Engineer: The target is a protein of the polyketide cyclase / dehydrase and lipid transport family from Actinokineospora iranica, possibly a single domain. Where does our 63-residue minibinder sit?

Target: MGGGADVGRGGAGGGSEAVGGSGDRRGAAGVGRGDDRQGVGGRGAGIAGRGVECEAHVDAGVRRVWELVTDIELSVRFSEELRRVRWLGGASSPALGARFEGYNHNPMLGDWRTVSHVVDLSAPHTFAWAVVDPDGRFGDTAPDPTAPAATWRFTLTPDGDGTLVRYAVRFGSARSGLTLAVERFPDRAEAIVAGRLDALRASMARTLDGIKAIAEGPTVVAGPA

Starting binder: MIDIDKMTEDQKEQAAFYVKLFLEDMSGKYDDEFDKMTIEEKLEILQKDPDIASEVRKIMGNF

The two are predicted to dock like this:
């Protein structure tokens, strides 16, 4: 299920899926917990606010999980597309307004890069970033993090002796391959969006499984060596 | 040239989905024979039809 669906870019920091999937497949989002807004089947303008959320219980304390989800280089290990990430502008770790760059590869799409802006950071609970198209690949001439292709979010809450990890993506209003696909096949828009959400869900679940395995296991390798 | 052997299963399924959409749009009719193909057969269309491959690449090029 879901093959090349999350062909977007690899991501940075817990956000690998946001930057690893197709340009913005996992890279577009809105806000709210609902996955659905009325009118998605109407026209391409209807994809904003659509998204998907996954969750997992992790048998590790919140701070341990926090260190993993905010390590943008960890996401390279789980993404099928993200090859490299780096903080920009002199940043070396998460901070509100900090930016990071992702370099992605997909056999179908080739290489592309993304830029993500940290838009919410409340340690050790919330880490969110907005993804933009720095190169104008889909026609945007002035990337704007307040109207992104997607917003990604990790939310951590205590859950018994462990942590409940919620991982979400919401499409924003910027152009993307998804908006182009819906514009090309308006009569198929609902199937296109549903398929993209299914692929995002599968990719995000793999990332959560990876984070869970590392958090619950020994600290053998990973980037922190 | 698209290297199908390097695609993940999720990538293959998404590409195949769009190949179907383009074929049906180009022919104007439902493609029952496409649905019966293996995933490998579906993706061979990308290797053999550069126009479809180009169109699929445009819309799969997301962030």
């Amino acid at each position: 299920m879901g093959g090349g669906a999350d062909v977007g870019r690899g991501g940075a920091g817990g956000g690998s899926e946001a930057v690893g999937g197709s340009g913005d497949r996992r890279g577009a989002a809105g806000v709210g917990r609902g996955d659905d807004r009325q009118g998605v089947g109407g026209r391409g303008a209807g994809i904003a606010g659509r998204g998907v959320e996954c969750e997992a219980h992790v048998d590790a304390g919140v701070r341990r999980v926090w260190e993993l989800v905010t390590d943008i280089e960890l996401s390279v290990r789980f993404s099928e597309e993200l090859r490299r990430v780096r903080w920009l502008g002199g940043a070396s770790s998460p901070a509100l307004g900090a930016r990071f760059e992702g370099y992605n590869h997909n056999p179908m799409l080739g290489d592309w890069r993304t830029v993500s802006h940290v838009v919410d950071l409340s340690a050790p609970h919330t880490f969110a970033w907005a993804v933009v198209d720095p190169d104008g690949r889909f026609g945007d001439t002035a990337p704007d993090p307040t109207a992104p292709a997607a917003t990604w979010r990790f939310t951590l809450t205590p859950d018994g002796d462990g942590t409940l990890v919620r991982y979400a993506v919401r499409f924003g209003s910027a152009r993307s391959g998804l908006t182009l696909a819906v514009e090309r096949f308006p009569d198929r828009a609902e199937a296109i969006v549903a398929g993209r959400l299914d692929a995002l869900r599968a990719s995000m679940a793999r990332t959560l499984d990876g984070i869970k395995a590392i958090a619950e296991g020994p600290t053998v390798v990973a980037g922190p060596a | 040239m698209i290297d199908i052997d390097k695609m993940t299963e999720d990538q293959k399924e998404q590409a195949a989905f769009y190949v179907k959409l383009f074929l049906e749009d180009m022919s104007g009719k439902y493609d029952d024979e496409f649905d019966k193909m293996t995933i490998e057969e579906k993706l061979e269309i990308l290797q053999k039809d550069p126009d479809i491959a180009s169109e699929v690449r445009k819309i799969m090029g997301n962030f």

Analyst: Against the target's helical stretch from Leu178 to Arg196, a patch around Met108, and a hydrophobic region including Trp112, Phe138 and Phe171. All structures and binding effects here are predicted, not measured.

Engineer: The first trial changes binder Lys12, which has no steady contact, to Asp, and Phe17, which rests on target Ala191 and Ile192, to Met. Does that help or hurt?

Analyst: It hurts predicted binding badly. No reliable pose emerges, so contacts cannot explain why.

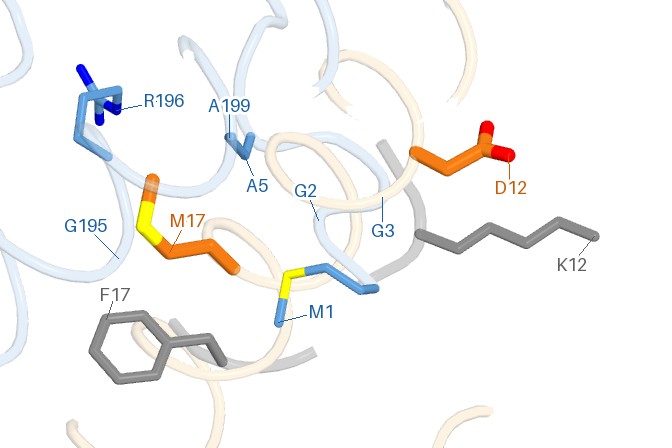
Phe17 to Met and Lys12 to Asp, overlaid on the earlier pose near target Gly195 and Arg196, with old side chains gray, new ones orange and target residues blue. Here and below, any dashes link polar atoms that lie close in one sampled model; only those that persist from model to model count as bonds in the text.

Engineer: Binder Asp10, near target Glu80 and salt-bridged to Arg206, becomes Gly. Leu21, against target Phe185, Arg188 and Ile192, becomes Met. Phe63, against target Phe138 and Ala149, becomes Thr. Good idea or bad?

Analyst: Neither, really. Predicted binding holds steady, so the start stays. The pose shifts, Met21 keeps the same partners, Gly10 has none, and Thr63 only grazes the target.

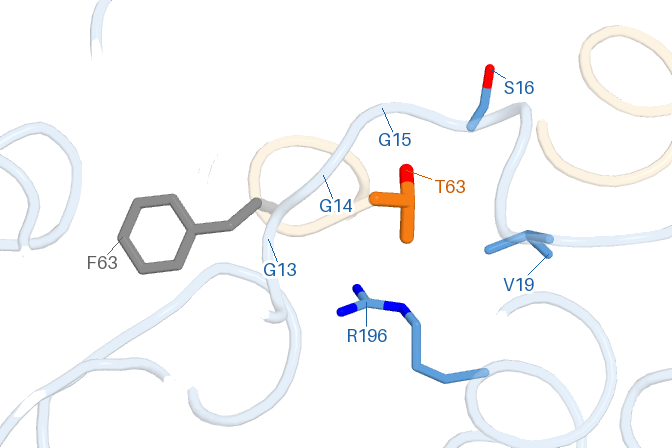
Phe63 to Thr near target Gly13 to Ser16, with the old binder overlaid on the new pose.

Engineer: Say we change binder Gln14, touching target Gly3 and Gly4, to Glu. Gain, loss or no real change?

Analyst: No real change is predicted, and it isn't kept. Glu14 forms a salt bridge with target Arg196, perhaps offset by the cost of shedding water.

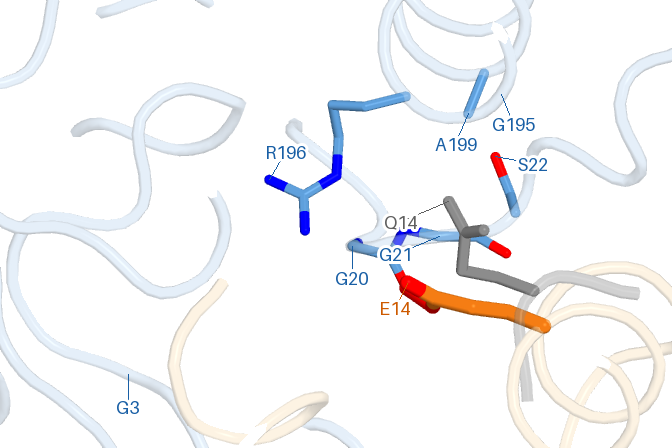
Gln14 to Glu near target Gly3 and Arg196.

Engineer: Binder Asp25 pairs with target Arg184 and touches Phe185. How would Asp25 to Tyr fare, with Phe63 to His at the target Phe138 contact?

Analyst: Likely far worse than the running best. There is no dependable pose, so the lost charge pair is only a possible cause.

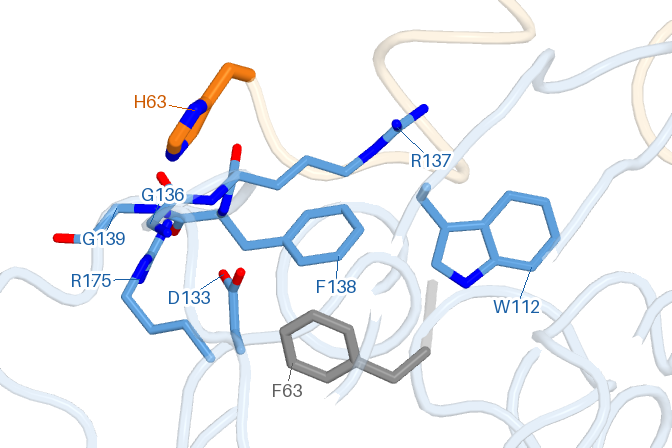
Phe63 to His, overlaid on the earlier pose near target Trp112 and Phe138.

Engineer: Binder Glu13 touches target Met1, and Gly61 grazes target Leu109, Arg137 and Phe138. Do Glu13 to Lys and Gly61 to Tyr reduce the hold?

Analyst: No, the modelled hold becomes firmer, giving a new running best. Lys13 has no steady partner. Tyr61 nestles against target Leu109, Trp112, Arg137 and Phe138, hydrogen-bonding to Arg137 and the Leu109 backbone. In the shifted pose, the binder backbone at 59 and 61 bonds to target Arg196, and binder Phe63 reaches target Leu178. Tyrosine's ring and hydroxyl plausibly suit this mixed surface, though neither edit is isolated.

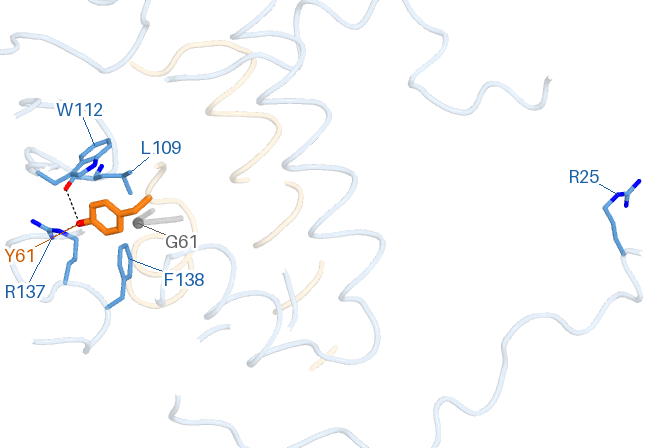
Gly61 to Tyr among target Leu109, Trp112, Arg137 and Phe138.

Engineer: Binder Arg57, hydrogen-bonded to target Met108's backbone, becomes Thr. Ile59, against target Leu180 and Ala181, becomes His. Asn62, with only glancing contacts, also becomes His. Help or hurt?

Analyst: It hurts, by prediction. Thr57 keeps its packing without the hydrogen bond, His62 stays peripheral, and both backbone bonds to target Arg196 go. Polar His59 may suit its nonpolar patch poorly.

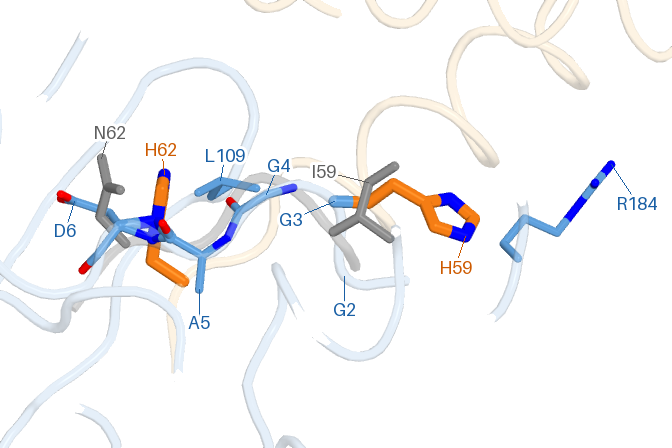
Asn62 to His and Ile59 to His near target Leu109 and Arg184.

Engineer: Binder Phe22, against target Arg184 and Phe185, becomes Glu. Loosely placed Asn62 becomes Ser. Phe63, now among target Ala149, Ala150, Phe171, Ser176 and Leu178, becomes His. Good idea or bad?

Analyst: Bad idea; predicted binding drops. Glu22 pairs with target Arg184, and Ser62 and His63 bond to target Arg137's backbone. These polar gains apparently cannot replace Phe63's packing and the lost bond from binder Ile59 to target Arg196.

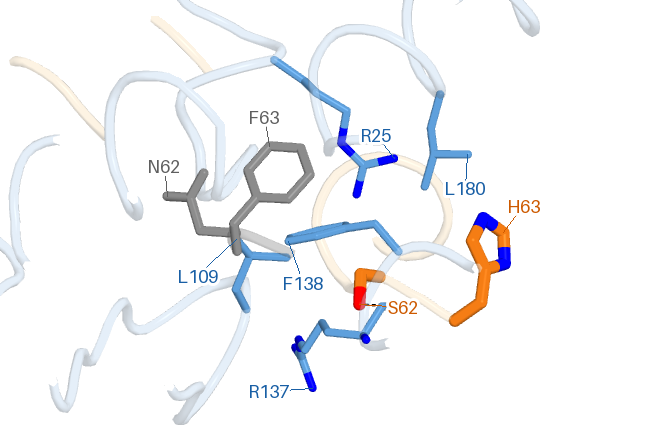
Phe63 to His and Asn62 to Ser near target Arg137 and Phe138, with the old binder overlaid on the new pose.

Engineer: Say that same Phe22 becomes Met, and binder Leu46, against target Met108, becomes Ile. Gain or loss?

Analyst: A computed loss. Ile46 still meets target Met108, while Met22 keeps Phe185 but loses Arg184. Both backbone bonds to target Arg196 disappear. A flat ring at 22 may support the pose better.

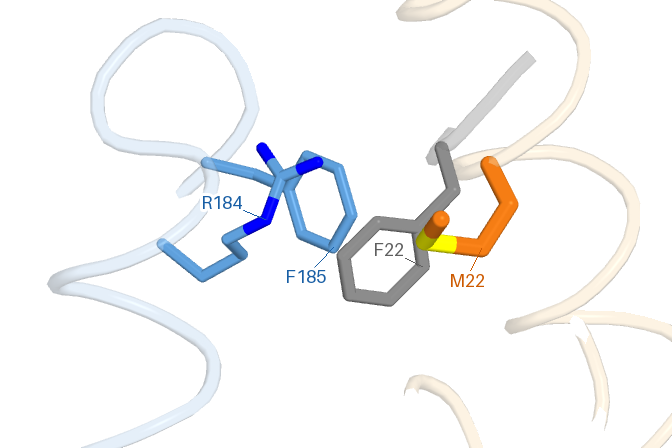
Phe22 to Met beside target Arg184 and Phe185.

Engineer: Binder Lys6 touches target Pro107, Asp10 pairs with target Arg206, and Phe17 covers target Ala191 and Ile192. How would Lys6 to Leu, Asp10 to Gly and Phe17 to Leu fare?

Analyst: Likely worse than the running best. Leu6 retains its contact, Gly10 loses the salt bridge, and Leu17 reaches only Ile192. Binder Tyr61 also leaves target Arg137 as the pose moves, so the cost may be partly indirect.

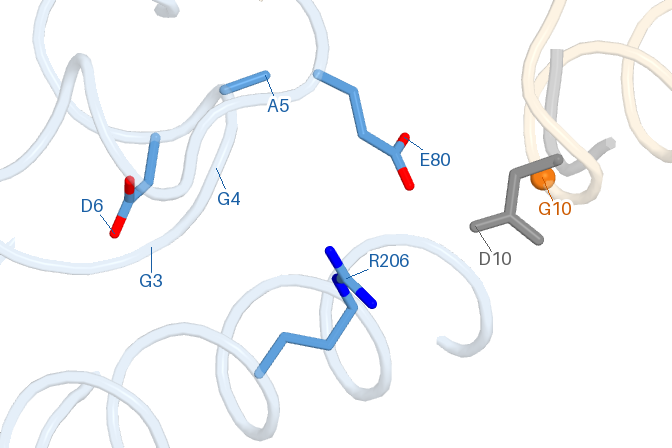
Asp10 to Gly near target Glu80 and Arg206.

Engineer: Binder Asp3, brushing target Pro107, becomes Phe, and that same Phe17 becomes Trp. Is the hold reduced?

Analyst: Yes, the expected hold is reduced. Phe3 gains a backbone bond to target Pro107, and Trp17 keeps both partners, but binder Tyr18 loses target Ala181 and Ile192. The bulkier ring may disturb its neighbour.

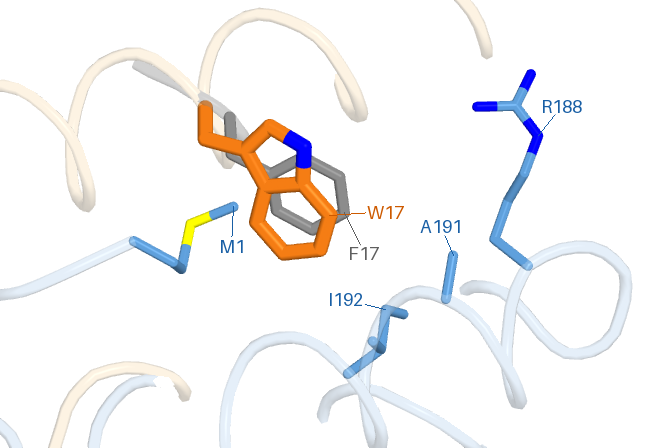
Phe17 to Trp beside target Arg188, Ala191 and Ile192.

Engineer: Binder Asp10, paired with target Arg206, becomes Phe. Leu21, on target Phe185, Arg188 and Ile192, becomes Ile. Phe63, tucked against target Phe171, becomes Gly. Good idea or bad?

Analyst: Bad idea; modelled binding drops sharply. Phe10 meets target Glu17 and Ala18, Ile21 loses Ile192, and Gly63 scarcely makes contact. Emptying the hydrophobic site probably contributes.

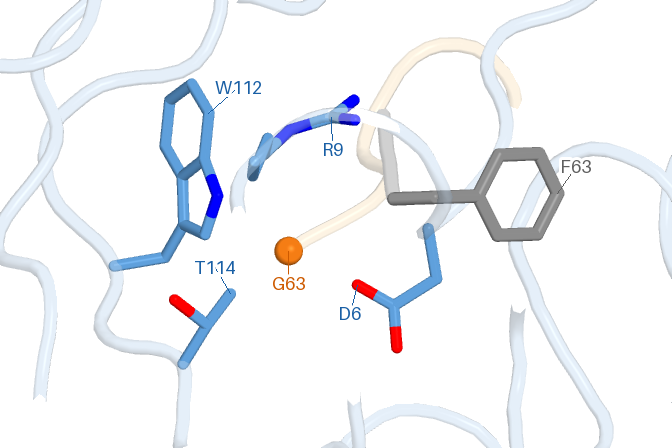
Phe63 to Gly near target Arg9 and Trp112, with the old binder overlaid on the new pose.

Engineer: Say binder Lys6, on target Pro107, becomes Ala. Gain, loss or no real change?

Analyst: A predicted gain, and it carries forward. Ala6 still touches Pro107, while binder Lys20 approaches the like-charged target Arg188. The contacts don't explain the improvement.

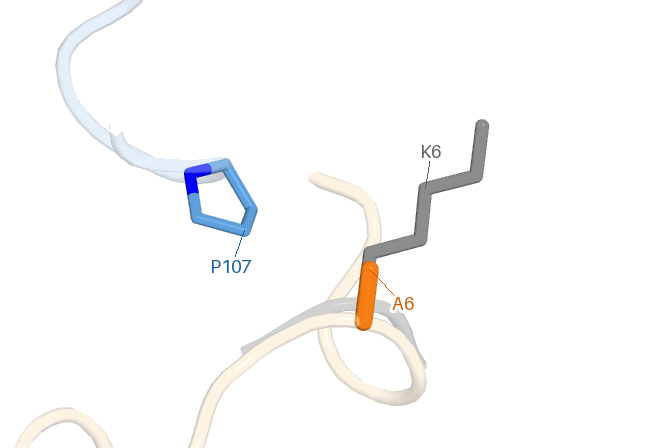
Lys6 to Ala beside target Pro107.

Engineer: Binder Asp10 and Asp25, paired with target Arg206 and Arg184, become Glu and Pro respectively. Tyr18, touching target Ala181 and Ile192 and hydrogen-bonding to Arg196, becomes Leu. How would that fare?

Analyst: Likely far worse than the running best. Both salt bridges vanish, and Leu18 has no steady contact. Proline may also distort the binder's first helix.

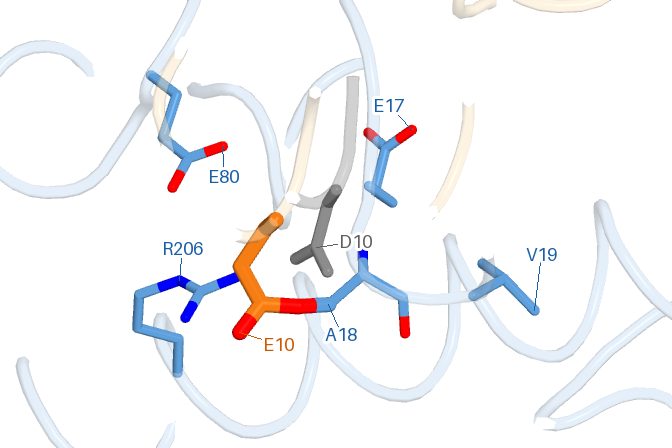
Asp10 to Glu near target Glu80 and Arg206.

Engineer: Binder Asp31 lies in a loop with no steady target contact. Does Asp31 to Leu reduce the hold?

Analyst: Yes, the computed hold weakens. Leu31 finds no partner either, but the pose shifts and binder Ile59 loses its bond to target Arg196. The loop may help position the helices.

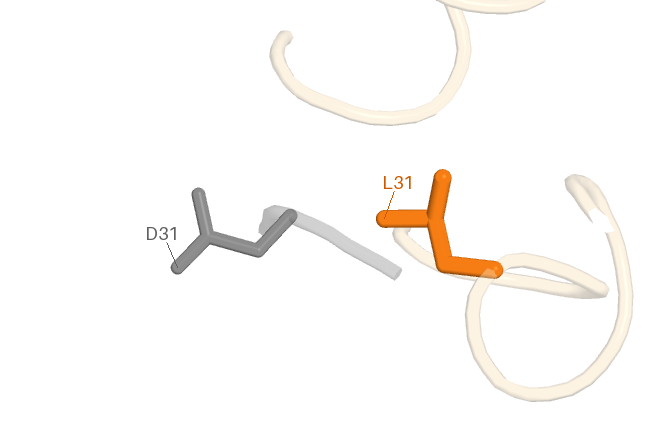
Asp31 to Leu, with the old binder overlaid on the new pose and no target residue close enough to draw.

Engineer: Binder Gln14, now against target Val19 and Arg196, becomes Asn. Arg57, bonded to target Met108, becomes Lys. Ile59, on target Leu180 and Ala181, becomes Leu. Help or hurt?

Analyst: It helps predicted binding, and all three are kept. Asn14 has no steady contact, Lys57 packs without the hydrogen bond, and Leu59 preserves its packing and the bond to target Arg196. Binder Tyr30 gains target Arg188, while binder Asp10 and Phe17 lose target Arg206 and Ala191 respectively. A subtly better fit is possible, but no single edit can be credited.

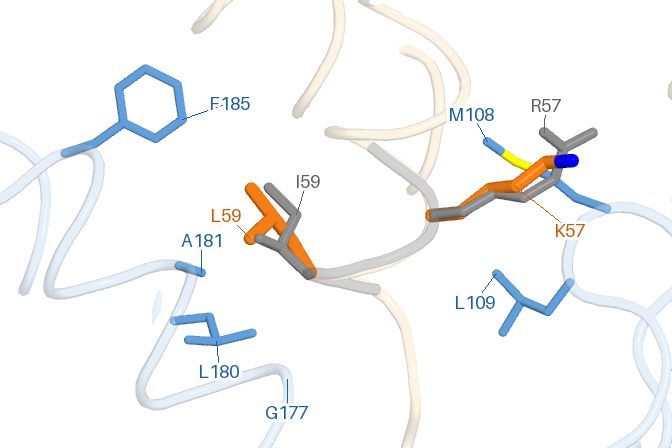
Ile59 to Leu and Arg57 to Lys near target Met108, Leu109, Leu180 and Ala181.

Engineer: Which design is best overall?

Analyst: That one, predicted to be far better than the start. It carries Lys6 to Ala, Glu13 to Lys, Gln14 to Asn, Arg57 to Lys, Ile59 to Leu and Gly61 to Tyr.

Final binder: MIDIDAMTEDQKKNAAFYVKLFLEDMSGKYDDEFDKMTIEEKLEILQKDPDIASEVKKLMYNF

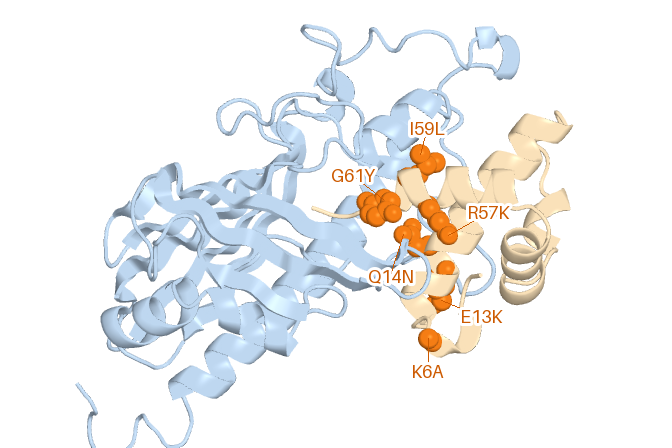
The final complex, with the target pale blue, the binder pale orange and changed side chains as orange spheres.

Engineer: What does this target want from a binder?

Analyst: The predictions favor an aromatic tail: Tyr61 against target Trp112 and Phe138, and Phe63 against target Phe171 and Leu178. They favor aliphatic Leu59, with the backbone at 59 and 61 bonding to target Arg196, and small Ala6 by target Pro107. Nonpolar binder Ile2, Met7, Leu46, Val56 and Met60 surround target Met108. On the first helix, Phe17, Tyr18, Leu21 and Phe22 cover the target's helical face, while acidic Glu24 and Asp25 pair with target Arg188 and Arg184.

They disfavor Leu at 31 and, on evidence from combined edits only, replacing the first helix's aromatics or Asp25, or putting His at 59 or His or Gly at 63. An extra salt bridge alone brings no predicted gain.